Side-chain replacements in a minibinder against RecX

The starting design was a 75-residue minibinder that laid two helices against the regulatory protein RecX from a Chloroflexota bacterium. All structures and outcomes described here were computed, and none was tested by experiment.

Target sequence: MEHGFLGDQTFAEHYVRRRSRSLGPLAISAELAARGVDRETAERALERLDPHKQLLAAHRLADRLAGNTRYASYRELLHSVGAKLLRRGFPMNVARAVCEGVWRGTGDTPDP

Starting binder: MALYSSEGMTPREQKEHLLEIIQMFLPVLRDDLKEAKAKVAEDNSVENRADLIQLKVAVKMYEKQAKKLKKELAQ

Computed backbone of the complex, before any changes:
Amino acid sequence: MEHGFLGDQTFAEHYVRRRSRSLGPLAISAELAARGVDRETAERALERLDPHKQLLAAHRLADRLAGNTRYASYRELLHSVGAKLLRRGFPMNVARAVCEGVWRGTGDTPDP
Amino acid sequence: MALYSSEGMTPREQKEHLLEIIQMFLPVLRDDLKEAKAKVAEDNSVENRADLIQLKVAVKMYEKQAKKLKKELAQ
């Protein structure tokens, strides 16, 4: 009995590894679905995604998006940079953590 | 993450903060979802379908999370 799942799983794993350099798991999952990869296969491939690498990718993007912009408040930075991280498929908890780190790196008083 | 900590917040304060953030982003995501639907209707490419799928999942997920947080904060 032939099963295609080995080829699909290998494709999905390679796709996740390549795309996770610049996208969060929500976007990668959606891209796989749009390309016809079933949900279970995509979920298994995404389980291999290193959380540390995800955080690094989100942080690189956030640094690029913030650039030299001075934000009047943490809330303003979060609305601007955070929204863009969400659009790239990073979960809210990752976007929040990254934006908090960027905000503290500006030398401004930490937002409680 | 190492430079930021929510440890100065109680568990209840952490939930209130997260709910506020979700409520800030939901209108933005809903607008994005409306645009993504229009883009797929105009051009049904793989890229536009992926954006739509992502936004449908995200809006549903954060609406559910916000509802759960509101329930927990009400005790």

On the binder's first helix, Ile21, Met24 and Phe25 covered a patch around target Leu78, His79 and Met92, while Asp32 paired with target Arg87. The second helix ran along the target from Leu26 to Arg35, and its Gln54 and Tyr62 hydrogen-bonded to target backbone further along the chain. Each new design was made from the best so far, called the parent sequence.

The first design was D32Q/A50I. Binder Asp32 had formed a salt bridge with target Arg87, and Ala50 had rested on target Glu31. For this variant, binding probably deteriorated sharply. No reliable pose emerged, so contacts could not explain the loss, although a branched isoleucine may have crowded a site that suited alanine.

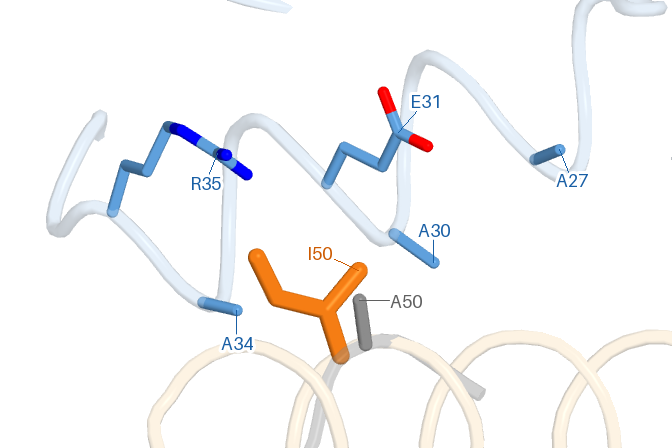
A50I overlaid on the earlier pose near target Ala30, Glu31 and Ala34, with the old side chain gray, the new one orange and target residues blue. Here and below, any dashes link polar atoms that lie close in one sampled model; only those that persist from model to model count as bonds in the text.

In F25V/Y62H, two aromatic binder residues were replaced. Phe25 had lain among target Leu78, His79, Gly82, Ala83, Leu86 and Met92, and Tyr62 had touched Met92 and bonded to its backbone. This binder was predicted to grip the target far worse, and it could not be placed with confidence. Valine may have been too short to fill the hydrophobic site, but the histidine could also have contributed.

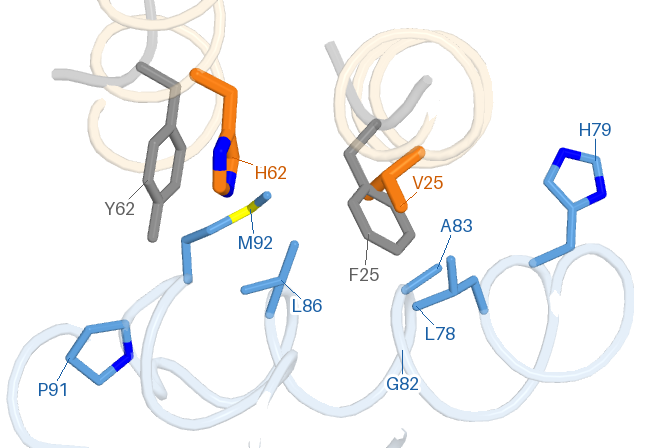
F25V and Y62H with target Leu78, His79, Leu86 and Met92.

The L3V/V46L design changed binder Leu3, a loop residue without a steady contact, and Val46, which sat against target Ala34 and Arg35. Modelled binding weakened, so the starting design remained the parent sequence. Val3 only grazed target Tyr74, and Leu46 kept the same partners, leaving no clear cause in the contacts.

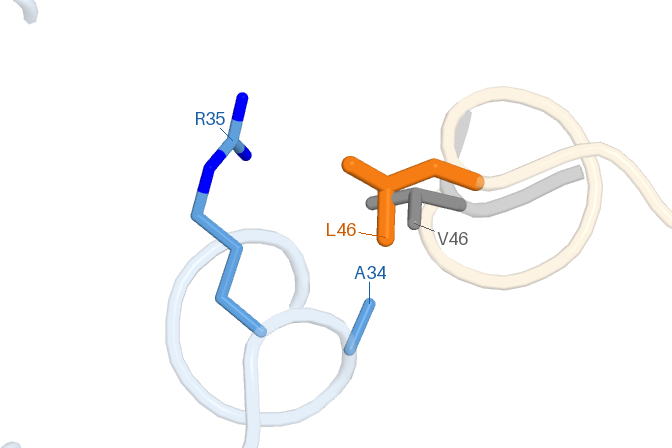
V46L beside target Ala34 and Arg35.

Both replacements in A2I/L3R lay in the binder's N-terminal loop, where neither Ala2 nor Leu3 had held a lasting contact. Binding probably improved, and this design became the parent sequence. Ile2 settled against target Tyr74 and Arg75, Arg3 brushed Tyr74, and binder Tyr4 gained contacts with target Trp103 and Asp111. The pair seemed to anchor the loop, plausibly helped by the larger nonpolar surface of isoleucine, though neither replacement was tried alone.

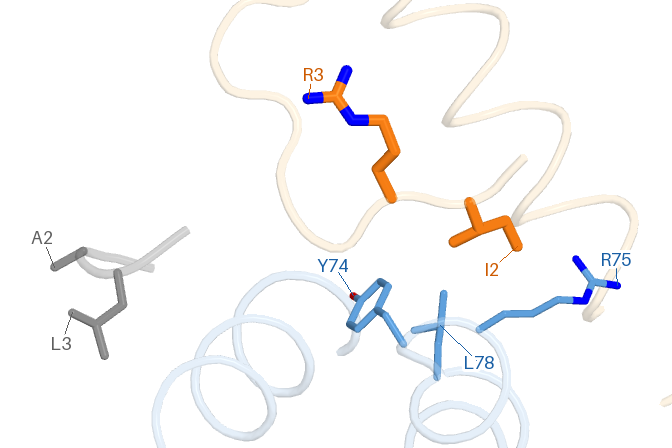
A2I and L3R near target Tyr74, Arg75 and Leu78, with the old binder overlaid on the new pose.

Next, L18D/M24D put two aspartates on the first helix. Binder Leu18 had touched target Arg96, and Met24 had stretched across target Arg75, Leu78 and His79. The predicted grip was far worse. Asp18 and Asp24 formed salt bridges with Arg96 and Arg75, respectively, and binder Asp51 and Leu55 reached target Arg87. However, the methionine's packing vanished, as did that of binder Ile2, and Tyr4 left target Asp111. Charge pairs, which must compete with water, apparently did not repay the lost packing.

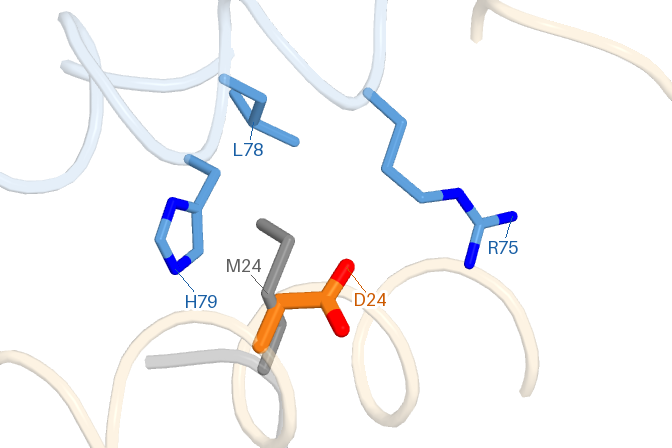
M24D beside target Arg75, Leu78 and His79.

The L18S/L55Y design again replaced binder Leu18, the neighbour of target Arg96, along with Leu55, which had no regular partner. Computed binding improved, and both replacements were carried into the parent sequence. Ser18 hydrogen-bonded to Arg96 and Tyr55 lay against target Arg87, although binder Tyr4 lost target Asp111. Either could have helped, since a hydroxyl can accept a hydrogen bond from arginine and an aromatic ring can lie along its side chain.

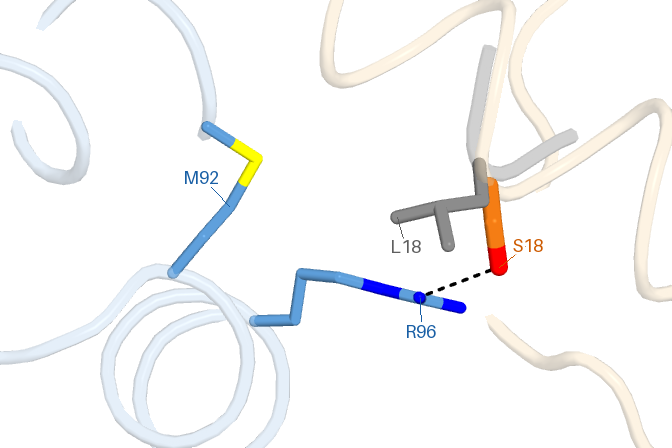
L18S with target Met92 and Arg96.

Before Y4F/I21Q, binder Tyr4 had touched target Tyr74 and Trp103, and Ile21 had touched target Leu78, Met92 and Arg96. For this variant, binding probably persisted unchanged, and the parent sequence was kept. Phe4 added target Glu100 and Arg104, whereas Gln21 retained only Arg96 and binder Ser18 lost its hydrogen bond. Gains and losses may have cancelled.

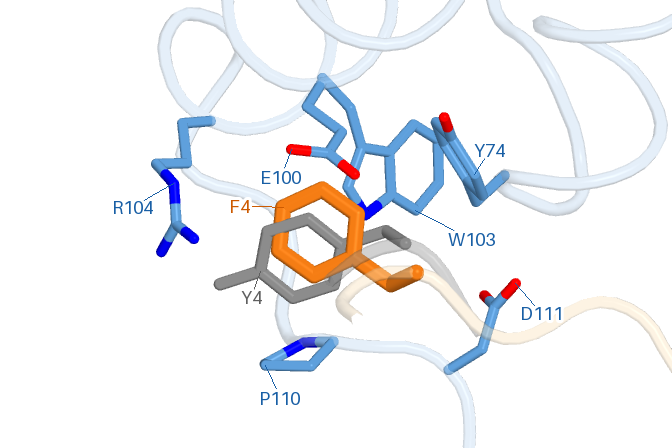
Y4F among target Tyr74, Glu100, Trp103 and Arg104.

The Y4F/Q54F design combined the same loop replacement with one at binder Gln54, which had touched target Ala27 and bonded to the backbone of Leu86 and Arg87. This binder was expected to grip worse. Phe4 behaved as before, while Phe54 lay against target Leu26, Ala27, Arg87 and Gly89 without those bonds. A phenyl ring has no donor for backbone carbonyls, which may explain the decline.

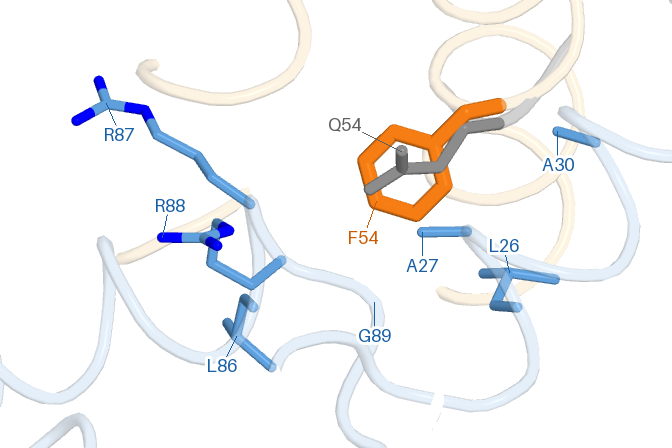
Q54F with target Leu26, Ala27, Leu86, Arg87 and Gly89.

In Y4F/A50D, the loop replacement beside target Tyr74 and Trp103 was joined by one at binder Ala50, which had rested on target Glu31. Predicted binding weakened greatly, and no dependable pose was found. Repulsion between Asp50 and Glu31 was a plausible cause, though the aspartate was not tested by itself.

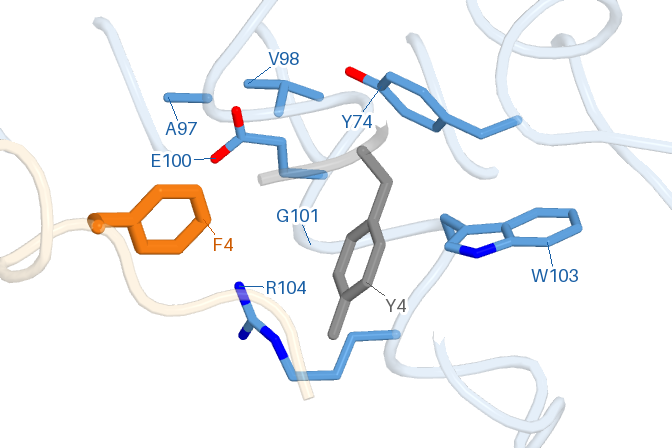
Y4F overlaid on the earlier pose near target Tyr74, Glu100, Trp103 and Arg104.

The S18W/Q54Y design replaced binder Ser18, bonded to target Arg96, and Gln54, bonded to the backbone of target Leu86 and Arg87. Binding probably stayed about the same. Trp18 spread over target Met92, Asn93 and Arg96. Tyr54 touched target Leu26, Ala27, Leu86 and Gly89 and kept the bond to Leu86, suggesting that its hydroxyl supplied what phenylalanine had lacked.

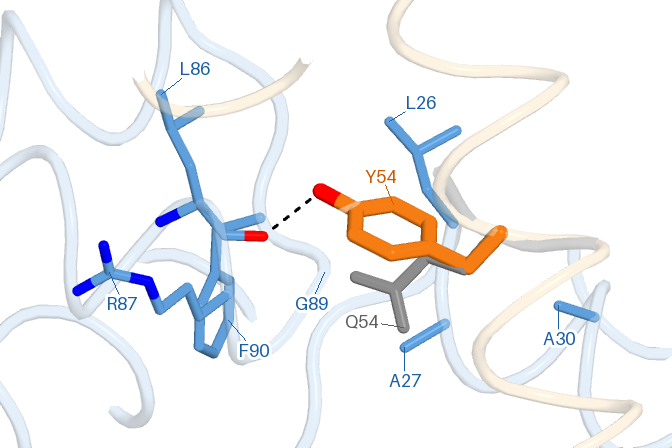
Q54Y with target Leu26, Ala27, Leu86 and Gly89.

With H17Q/S18W, binder His17 and Ser18, both hydrogen-bonded to target Arg96, changed together. The modelled grip was about the same. Gln17 scarcely reached Arg96, while Trp18 again covered target Met92, Asn93 and Arg96. Either packing stood in for the hydrogen bonds, or those bonds had contributed little.

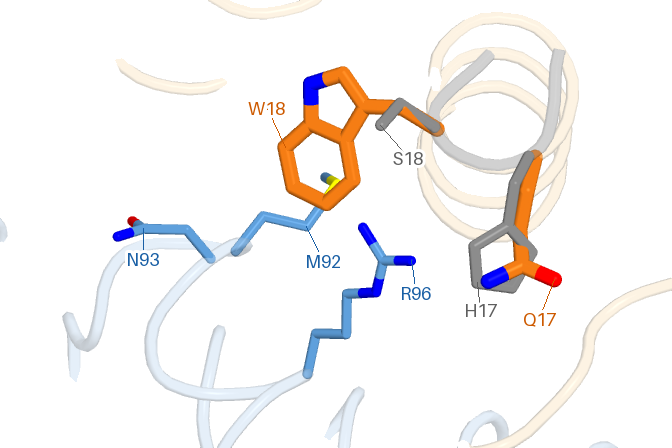
H17Q and S18W near target Met92, Asn93 and Arg96.

The V46T/Y55F design introduced a hydroxyl at binder Val46, against target Ala34 and Arg35, and removed one from Tyr55, against target Arg87. Predicted binding held steady, and both new residues kept the old partners. Threonine resembles valine in shape and phenylalanine preserves the ring, so shape probably mattered more than the hydroxyls.

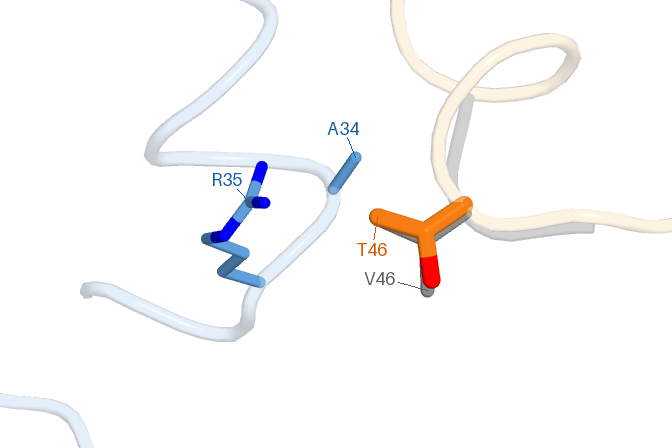
V46T beside target Ala34 and Arg35.

In I21E/V28I, binder Ile21 had lain against target Leu78, Met92 and Arg96, and Val28 had only skimmed target His79, Ala83 and Arg87. Binding probably persisted unchanged. Glu21 gave up Leu78 and Met92 but formed a salt bridge with Arg96, which lost its bonds to binder His17 and Ser18. The longer Ile28 sat more fully on His79 and Ala83, perhaps offsetting some lost packing.

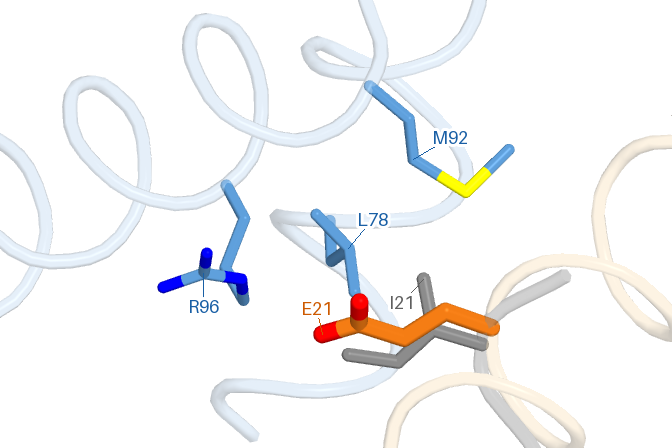
I21E with target Leu78, Met92 and Arg96.

The I2V/D32Y design altered binder Ile2, which had covered target Tyr74, Arg75 and Leu78, and Asp32, the charge partner of target Arg87. It was predicted to grip about as well as the parent sequence. Val2 made only glancing contact, while Tyr32 lay on Arg87 and bonded to the backbone of target Ala83. Binder Glu35 took over the salt bridge, which may have made the aspartate dispensable.

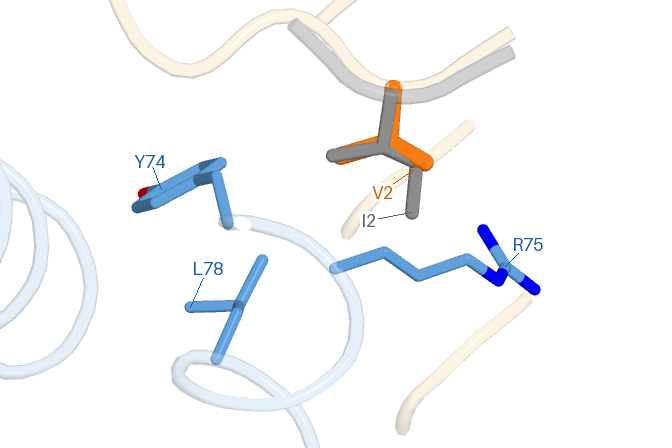
I2V near target Tyr74, Arg75 and Leu78.

With F25L/Y55F, the replacements fell on binder Phe25, in the patch around target Leu78 and Leu86, and Tyr55, on target Arg87. Computed binding held steady. Leu25 lost target His79 and Gly82 but kept Leu78, Ala83, Leu86 and Met92, and Phe55 stayed on Arg87. Binder Val28 and Leu29 closed onto target His79 and Leu86. Leucine was apparently large enough for this site, with help from its neighbours.

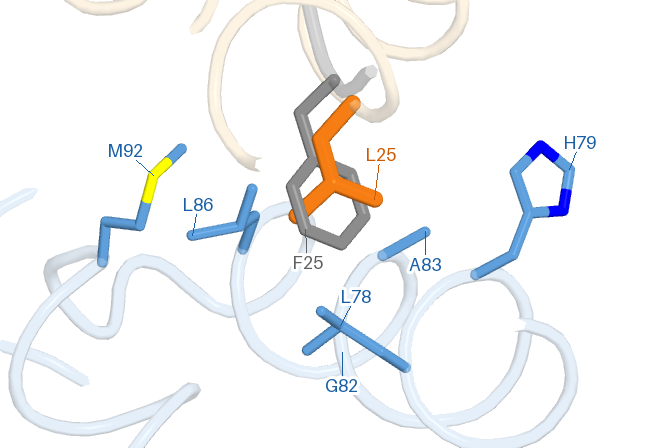
F25L among target Leu78, His79, Ala83, Leu86 and Met92.

The M24Q/V28E design made two binder positions polar: Met24, which had spanned target Arg75, Leu78 and His79, and Val28, lightly touching target His79, Ala83 and Arg87. Binding probably deteriorated severely, and the pose was too uncertain to read. Together with the design containing M24D, this suggested that the middle of the first helix needed a nonpolar face, though neither design isolated position 24.

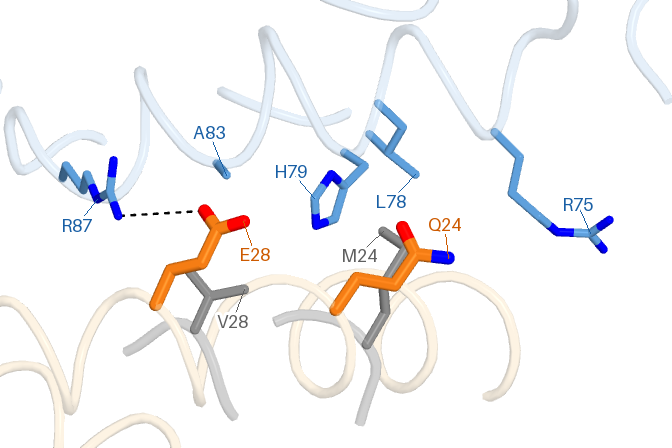
M24Q and V28E with target Arg75, Leu78, His79, Ala83 and Arg87.

In Y4E/S18V, binder Tyr4 had rested on target Tyr74 and Trp103, and Ser18 had bonded to target Arg96. The expected grip was about the same. Glu4 kept both aromatic partners and hydrogen-bonded to Trp103. Val18 hardly met Arg96, and binder His17 traded its bond to that arginine for packing. Both replaced positions appeared to accept varied chemistry.

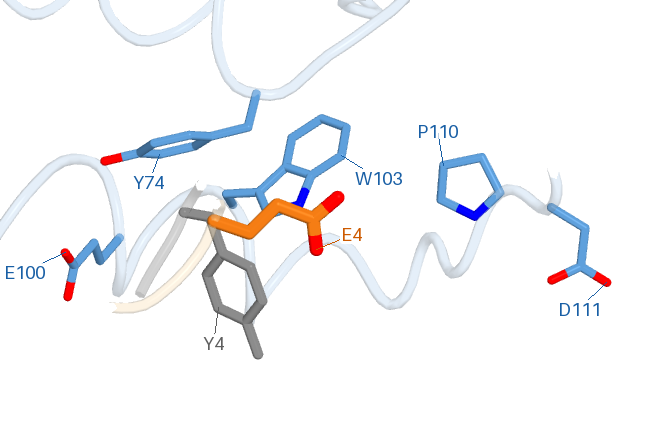
Y4E near target Tyr74, Glu100 and Trp103.

The best design overall was the parent sequence carrying A2I/L3R/L18S/L55Y, which no later variant displaced. It was predicted to bind far better than the start, with a confidently modelled interface.

Final binder: MIRYSSEGMTPREQKEHSLEIIQMFLPVLRDDLKEAKAKVAEDNSVENRADLIQYKVAVKMYEKQAKKLKKELAQ

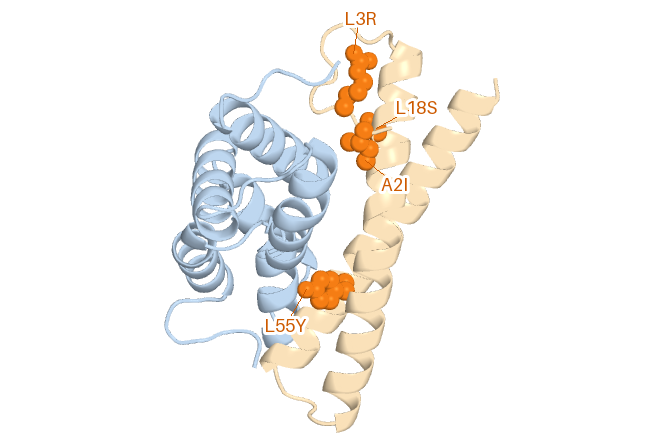
The final complex, with the target pale blue, the binder pale orange and side chains that differ from the start as orange spheres.

The predictions favored a nonpolar centre on the binder's first helix, with methionine at 24 and phenylalanine or leucine at 25, covering the target around Leu78, His79, Leu86 and Met92. On the second helix they favored valine or threonine at 46, alanine at 50, a hydrogen-bond donor such as glutamine or tyrosine at 54 for the backbone of target Leu86, and an aromatic ring at 55 for target Arg87. The best design also kept Tyr62 on target Met92 and laid its loop against target Tyr74 and Trp103, with isoleucine at 2 and arginine at 3.

Binder positions 4, 17, 18 and 21 tolerated several kinds of side chain. The choices to avoid, all inferred from paired replacements, were polar residues at 24, glutamate at 28, valine at 25 together with histidine at 62, bulk or negative charge at 50, and a ring without a donor at 54. Despite the target's many arginines, added salt bridges did not yield better predicted binding in designs that gave up nonpolar packing.